Designing a minibinder against a bacterial CENP-V/GFA domain-containing protein

The binder covers a patch of the target where strands bearing nonpolar and aromatic side chains meet loops rich in serine, with a few charged residues among them. The target is a bacterial CENP-V/GFA domain-containing protein, possibly a single domain of it, and the binder is a helical minibinder of 70 residues. All structures and binding outcomes here are computed predictions, and none is measured.

Target sequence: MSLKGICLCGEVSFELSGALPPIYQCHCSLCRKVSGSSSNSALIVKADNFKWLSSTNSIGRYVSSSGFKSEFCQCCGSPVPNLSSSKDKYWVPAELMSEDLETTIKAHVYVNSRANWDEAFICDNVEEFATMPSESEWLKLSDKPYA

Starting binder: GSNIDFAASLSSAERRRLLRELNEIYERAMRLHAEAEGRGDKEAAKAYGLINVESMDMMQDLMMEIMKEN

The two are predicted to dock like this:
């Protein structure tokens, strides 16, 4: 079985083979900063199960002095897979996969480093909308003070 | 073989113990890196960065094997 992944603009694509590993989410400050979000969601696959389908010429790279590495499509900004320092595995952003995944989140790591606005235990004060809310519904969200 | 092969060869208890120990090393190296950066010690900062990279690499292998146990 193989599954294809692709960045937002289509310039970077790859293929995963074999059984799909579980997804994990990392909530550390570096993952939050690089994603601009609450976490990264990713799979780690054996390098033998990974294959580029596109050239990698459009992949940009940032490496911090602390050793943190980020690779991304220079055209659209999507994070893209990167090879581990041991070269035996790839880190793969979960939502680049082109099809619905037959895997689930099995772990959250560094939950003590969650952003202060990402409060997992205060669900009663958070509205859920099946699609985008109406303009009036959006305005009502700003009227609720948050304790 | 590889770091993945090594992680697969361990017992469940060994994986969890090693993961905890590596995380402690990683967190300490991150603090020491920040301190070296703050004093301008580029050589020390680079050394701690290498420790961070290698620690995280092995932690990922262990985490993946632990998630497969279920």
């Amino acid at each position: 079985m193989s599954l294809k992944g692709i960045c937002l603009c289509g310039e970077v694509s790859f293929e995963l083979s074999g059984a799909l590993p579980p997804i994990y989410q990392c909530h550390c400050s570096l993952c939050r900063k690089v994603s601009g979000s609450s976490s990264n969601s990713a799979l780690i696959v054996k390098a033998d199960n990974f294959k580029w389908l596109s050239s990698t010429n459009s992949i940009g790279r940032y490496v911090s002095s602390s050793g943190f590495k980020s690779e991304f499509c220079q055209c659209c900004g999507s994070p893209v897979p990167n090879l581990s320092s041991s070269k035996d595995k790839y880190w793969v952003p979960a939502e680049l996969m082109s099809e619905d995944l037959e895997t689930t989140i099995k772990a959250h790591v560094y939950v003590n480093s969650r952003a202060n606005w990402d409060e997992a235990f205060i669900c009663d004060n958070v509205e859920e909308f099946a699609t985008m809310p109406s303009e009036s519904e959006w305005l009502k969200l700003s009227d609720k003070p948050y304790a | 073989g590889s770091n993945i092969d090594f992680a697969a060869s361990l017992s469940s208890a060994e994986r969890r113990r090693l993961l905890r120990e590596l995380n402690e090393i990683y967190e300490r190296a991150m603090r020491l890196h920040a301190e070296a950066e703050g004093r301008g010690d580029k050589e020390a900062a680079k050394a701690y960065g290498l420790i961070n990279v290698e620690s995280m690499d092995m932690m990922q292998d262990l985490m993946m094997e632990i998630m497969k146990e279920n």

At the outset, the binder's N-terminus lies by target Asp88, and its second helix reaches target Ser65, Ser66 and Tyr110. Its third helix runs from that serine pair past target Lys89 and Ile44 to Pro22 and Tyr24. Each mutant is made from the best design so far and compared with it, and its edits are carried forward only if it does better.

1. Is this binder improved by H33R? Prediction: It appears not; modelled binding worsens greatly. Binder His33, in the second helix, rests against target Ser65 and Ser66, hydrogen bonding to both backbones and to the Ser65 side chain. With arginine, the binder has no reliable placement. The longer, charged side chain probably cannot fit this loop as the compact ring does.

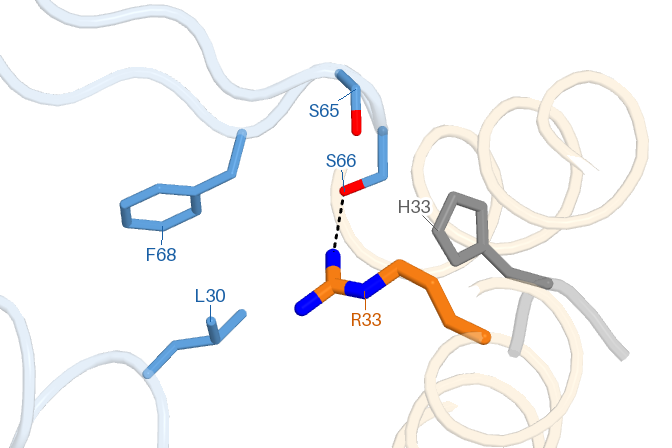
H33R beside target Ser65 and Ser66, with the old side chain gray, the new one orange and target residues blue. These views use one predicted model apiece and draw its polar contacts as dashes; some don't hold up in repeat predictions, and the text doesn't count them.

2. True or false: the mutant with E54I, D61Q and M64Y would outperform the best design so far. Prediction: False, it would underperform badly. In the third helix, binder Glu54 grazes target Ser85, Asp61 forms a salt bridge with target Lys89, and Met64 lies against target Pro21, Pro22 and Ile44. The mutant yields no trustworthy complex. A rigid tyrosine may crowd that nonpolar patch, but any of the edits could be responsible.

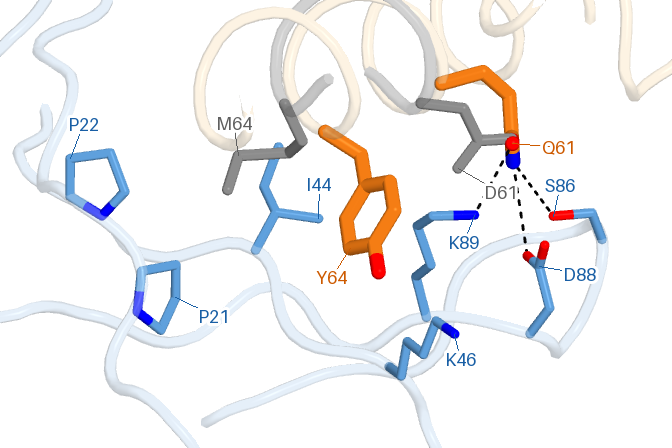
M64Y and D61Q with target Pro21, Pro22, Ile44, Asp88 and Lys89.

3. Rank the mutant with Y26F, D57A and Q60K against the best design so far: which binds more strongly? Prediction: The best design so far, by a wide computed margin. Binder Asp57 hydrogen bonds to target Ser85 and Ser86 and pairs with target Lys89, which an alanine side chain cannot do. Binder Gln60 leans on target Ile44, an unpromising neighbour for a charge, while binder Tyr26 only brushes the target. The mutant's position is uncertain, and the effects cannot be separated.

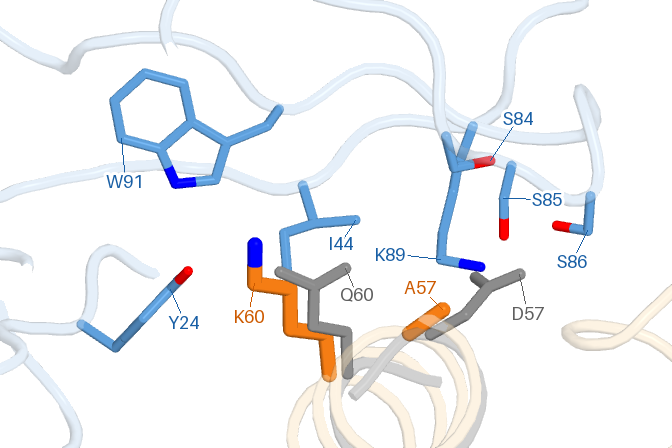
D57A and Q60K, laid onto the earlier design's pose, with target Ile44, Ser85, Ser86 and Lys89.

4. Say we introduce I4L, N52M and V53E. Gain, loss, or no real change in binding? Prediction: A large expected loss. Binder Ile4 nestles against target Lys46, Asp88 and Lys89, Asn52 hydrogen bonds to the backbone of target Ser66, and Val53 covers target Gly67. No dependable complex emerges after the edits. Methionine lacks asparagine's amide, and glutamate brings charge to a close contact, so either could contribute.

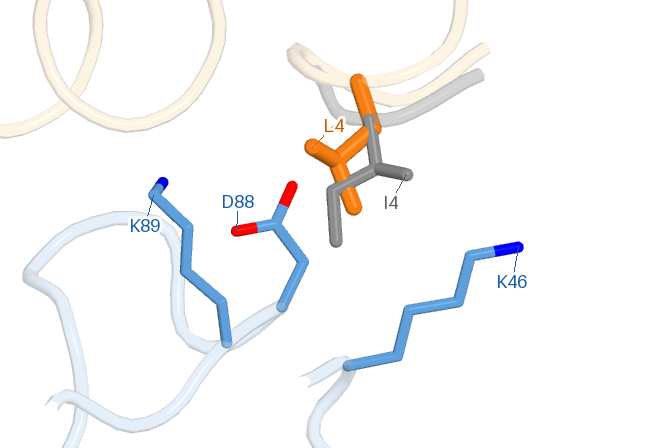
I4L with target Lys46, Asp88 and Lys89.

5. Tighter or looser binding after I4Y, N23S and H33A? Prediction: Looser, as modelled. Binder Tyr4 keeps target Lys46 but gives up isoleucine's contacts with target Asp88 and Lys89. Binder Ser23 still hydrogen bonds to target Tyr110, now through its backbone. Binder Ala33 scarcely reaches target Ser66, and binder Met30 and Asn52 lose that residue too. New contacts elsewhere, including Met30 with target Leu30, apparently do not make up for the losses at both loops.

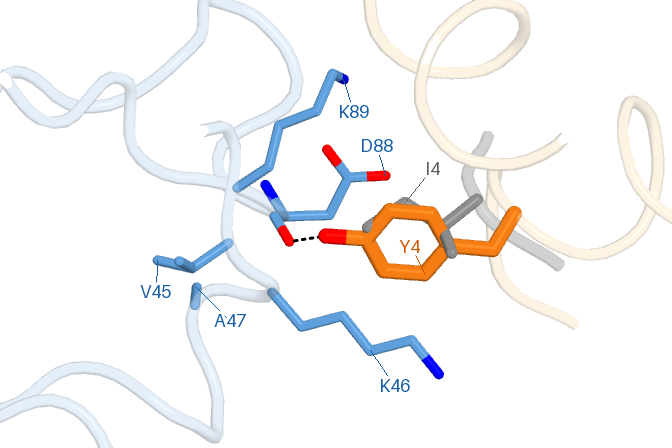
I4Y with target Lys46, Asp88 and Lys89.

6. Should A45P be considered a downgrade from the best design so far? Prediction: No, essentially a lateral move. Binder residue 45 only skims target Ser65, as alanine or as proline. Proline often disrupts helices, but may be tolerated here because it comes early in the third helix.

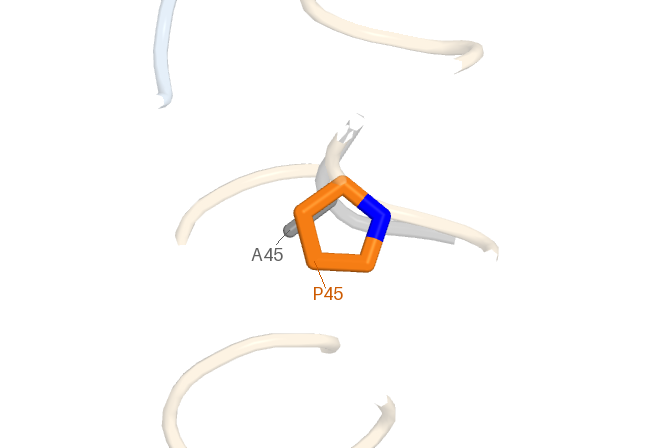
A45P, with no target residue near enough to be drawn.

7. Is this binder improved by N23V, H33T and M67D? Prediction: It appears not; computed binding is far worse. Binder Asn23 hydrogen bonds to target Tyr110, His33 holds the target's Ser65 loop, and Met67 fits among target Pro22, Tyr24, Lys106 and Ala107. The mutant cannot be placed with confidence. Aspartate seems a poor substitute for methionine's nonpolar bulk, though the other edits also remove interacting groups.

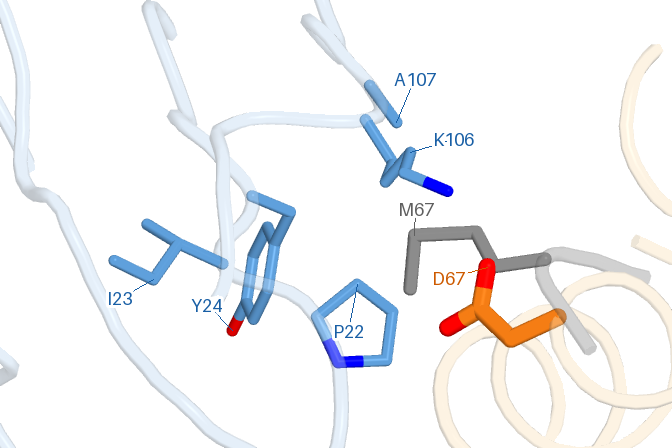
M67D with target Pro22, Tyr24, Lys106 and Ala107.

8. True or false: S2K would outperform the best design so far. Prediction: False, the two would roughly tie. Binder Ser2, in the N-terminal loop, sits against target Asp88, whereas lysine hardly meets it. Despite the opposite charges, no salt bridge appears, perhaps because the chain end is mobile.

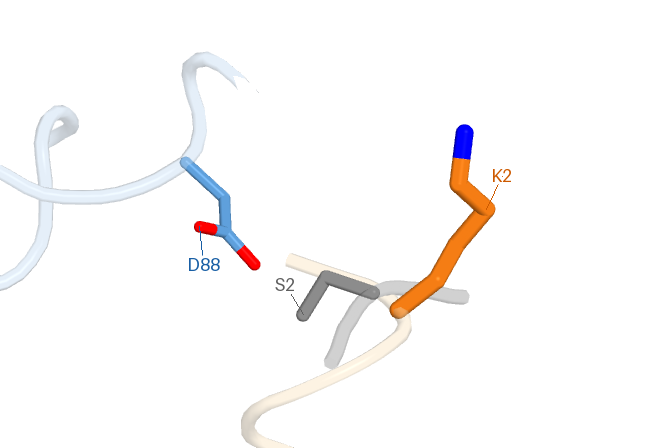
S2K with target Asp88.

9. Rank G49A against the best design so far: which binds more strongly? Prediction: The mutant is expected to be stronger. Binder Gly49 has only glancing contact with target Ser65, Ser66 and Gly67, while alanine settles against Ser66. The added methyl group probably fills a small gap and steadies the third helix. The gain comes even though binder His33 loses its hydrogen bonds to the target's Ser65 side chain and Ser66 backbone. G49A is carried forward.

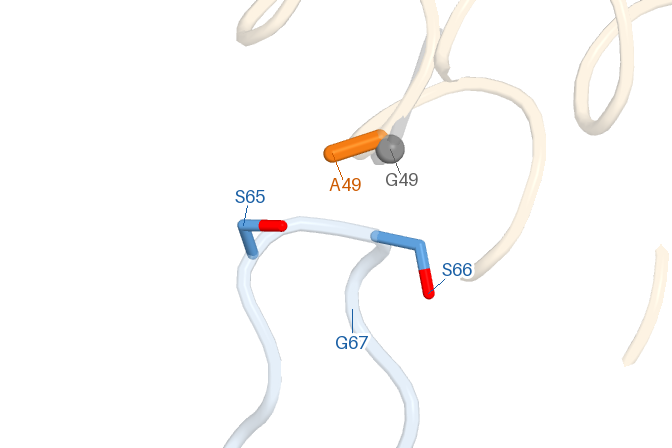
G49A with target Ser65, Ser66 and Gly67.

10. Say we introduce I4H, N52Q and M67E. Gain, loss, or no real change in binding? Prediction: A large computed loss. The edits alter binder Ile4 beside target Asp88, Asn52 at the backbone of target Ser66, and Met67 against target Pro22 and Tyr24. No convincing bound arrangement remains. As in mutant 7, an acid at position 67 may be unsuitable, but again it is not tested alone.

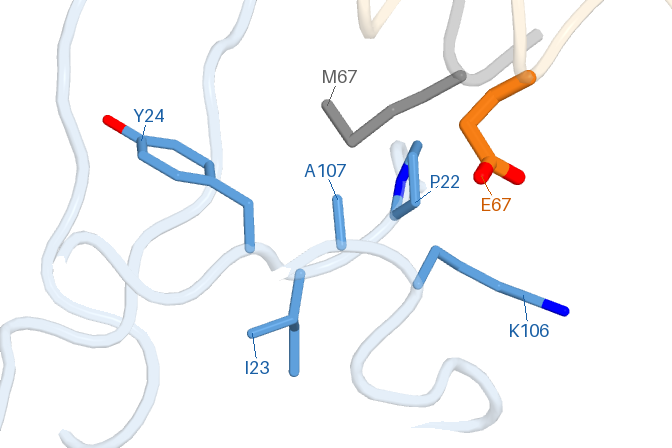
M67E with target Pro22, Tyr24, Lys106 and Ala107.

11. Tighter or looser binding after D61S? Prediction: Tighter, as modelled. Binder Asp61 forms a salt bridge with target Lys89 but also lies near the like charge of target Asp88. Serine hydrogen bonds to the lysine, and binder Met64 gains contact with target Val45. Relieving repulsion while keeping a short polar partner for the lysine plausibly explains the gain. Glutamine also removes the charge in mutant 2, but the accompanying edits obscure its effect. D61S is carried forward.

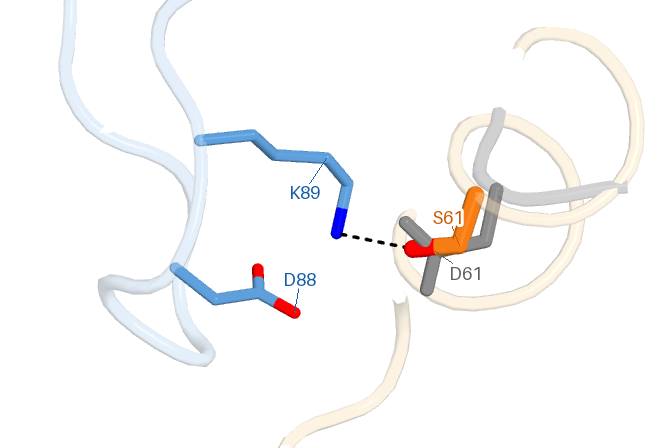
D61S with target Asp88 and Lys89.

12. Should I4V be considered a downgrade from the best design so far? Prediction: No, the two come out about level. Like isoleucine, binder Val4 touches target Lys46, Asp88 and Lys89, and its backbone hydrogen bonds to Asp88. Isoleucine's extra carbon seems dispensable, but with no gain from the edit, Ile4 stays.

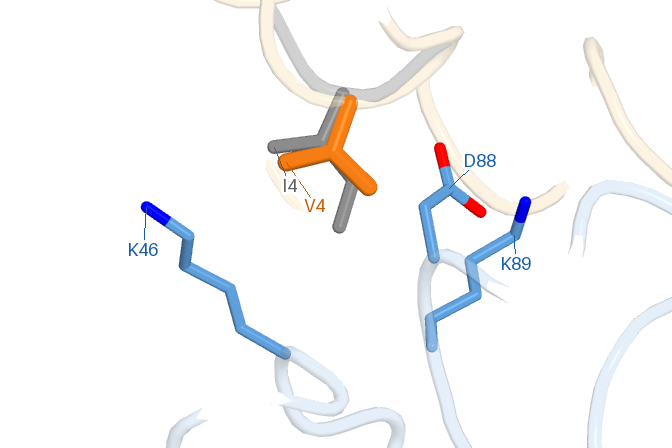
I4V with target Lys46, Asp88 and Lys89.

13. Is this binder improved by E27L? Prediction: It appears not; computed binding hardly changes. Binder residue 27, in the second helix, only brushes target Tyr110 as either glutamate or leucine. It probably lies too far toward the rim for a nonpolar side chain to help.

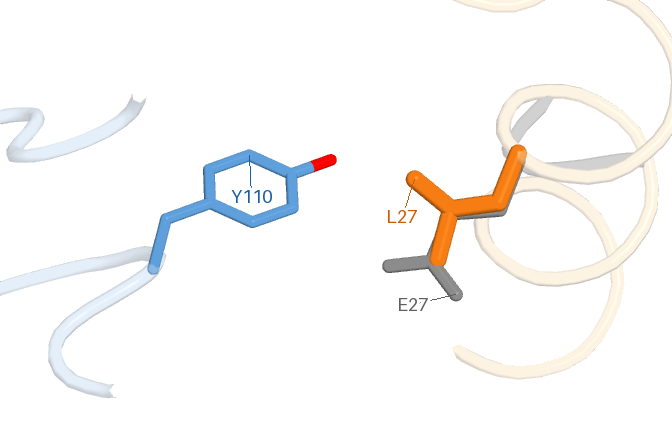
E27L with target Tyr110.

14. True or false: the mutant with S2I, Q60W and M63G would outperform the best design so far. Prediction: False, it would fall far short. Binder Trp60 keeps glutamine's contact with target Ile44 and adds target Tyr24 and Val109. However, binder Gly63 loses methionine's contact with target Tyr24, and Ile2 draws back from target Asp88. Glycine may weaken the helix, or tryptophan may be too bulky. Extra contacts at one position do not ensure a better design.

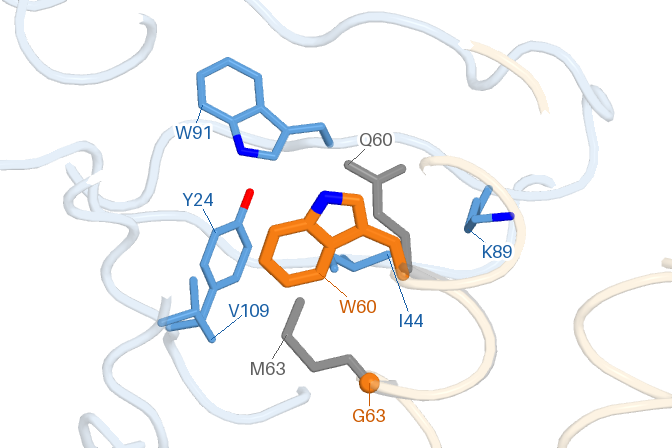
Q60W and M63G with target Tyr24, Ile44, Trp91 and Val109.

15. Rank the mutant with K46E, Q60M and K68Q against the best design so far: which binds more strongly? Prediction: The mutant is computed to be stronger. Binder Met60 reaches target Trp91 as well as Ile44, which glutamine already touches. Binder residue 46 has no lasting target contact before or after, and Gln68 gains only a light touch on target Pro21 and Pro22. A flexible nonpolar side chain suits the surface under position 60, but no mutant isolates its contribution. All three edits are carried forward.

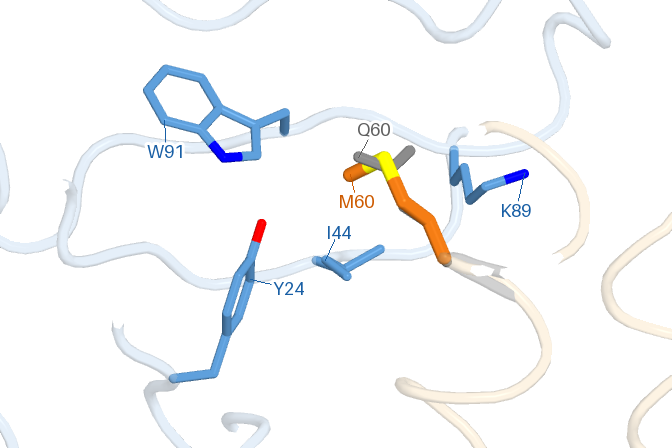
Q60M with target Tyr24, Ile44, Lys89 and Trp91.

16. Say we introduce N3L. Gain, loss, or no real change in binding? Prediction: No real change is expected. Binder residue 3 hydrogen bonds to target Asp88 through its backbone, which leucine preserves. Leucine adds contact with target Ser86, while binder Asp57 loses a hydrogen bond to the backbone of target Ser85. These small shifts may cancel.

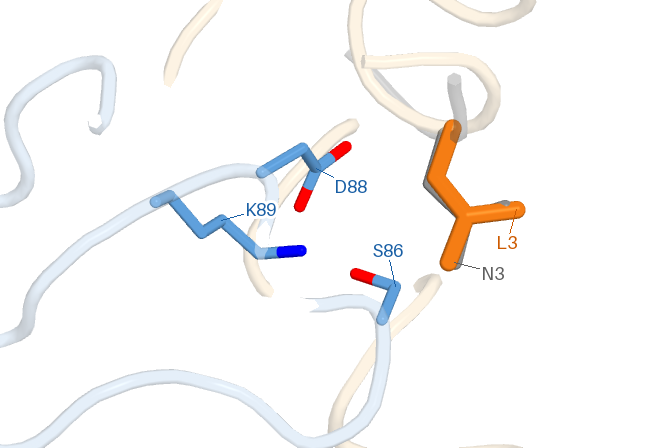
N3L with target Ser86, Asp88 and Lys89.

17. Tighter or looser binding after E37A? Prediction: Neither, really, as modelled. Binder Glu37 hydrogen bonds to target Ser65, and alanine makes no persistent contact. The bond seems to be worth little, perhaps because water can readily take its place.

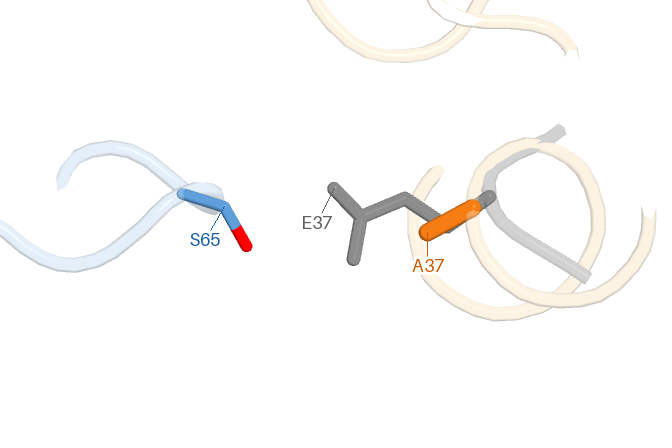
E37A with target Ser65.

18. Should M63R be considered a downgrade from the best design so far? Prediction: Yes, a downgrade. Binder residue 63 lies against target Tyr24 as either methionine or arginine, so the contacts do not explain the result. One possibility is the cost of partly burying a charge there.

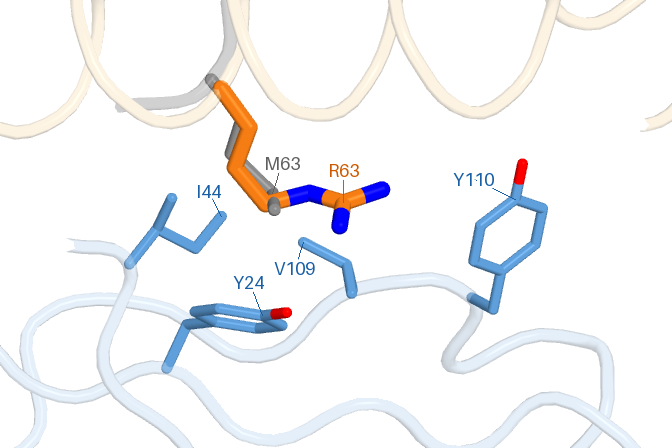
M63R with target Tyr24, Ile44, Val109 and Tyr110.

19. Is this binder improved by Q68N? Prediction: It appears not; modelled binding stays about the same. Binder Gln68 grazes target Pro21 and Pro22, and the shorter asparagine grazes only Pro22. This position near the C-terminus seems to contribute little with either amide.

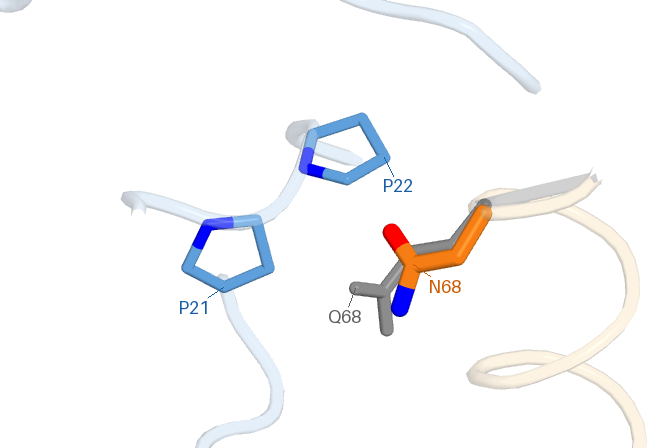
Q68N with target Pro21 and Pro22.

The best design overall is mutant 15, which carries K46E, G49A, Q60M, D61S and K68Q. It is predicted to be far better than the starting binder, and its interface is modelled with confidence.

Final binder: GSNIDFAASLSSAERRRLLRELNEIYERAMRLHAEAEGRGDKEAAEAYALINVESMDMMMSLMMEIMQEN

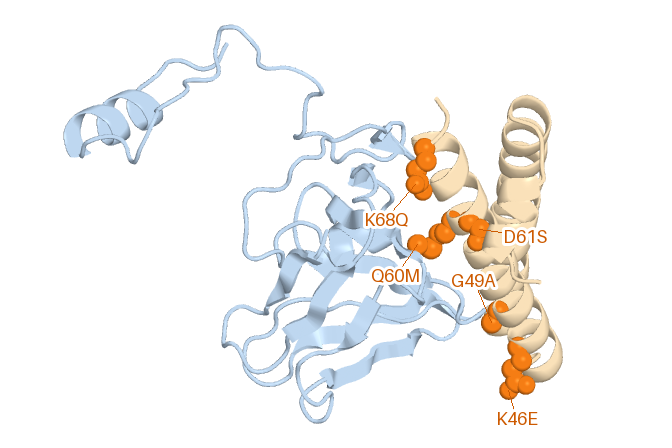
The whole final complex, with the target pale blue, the binder pale orange and the side chains that differ from the start as orange spheres.

Against this target, the predictions favor a third helix that lays flexible nonpolar side chains across the target's strands. Binder Met60 meets target Ile44 and Trp91, Met63 meets target Tyr24, Met64 covers target Ile44 to Lys46, and Met67 lies among target Pro22, Tyr24 and Ala107. Charges at 60, 63 or 67 are best avoided, as is combining Trp60 with Gly63, although only arginine at 63 is tested alone.

At the target's loops, the predictions favor compact, closely fitting side chains. Binder Asp57 engages target Ser85, Ser86 and Lys89, while position 61 does better with a small neutral hydrogen bond partner than with aspartate. Binder position 4 suits isoleucine or valine beside target Asp88. Around target Ser65 to Gly67, the favored binder residues are His33, Ala49, Asn52 and Val53, and arginine at 33 should be avoided. The support for Asn52, Val53, Asp57 and Met64 comes only from their contacts and from combined edits. The single edits at binder positions 2, 3, 27, 37, 45 and 68 make little predicted difference, which suggests more freedom at these edges.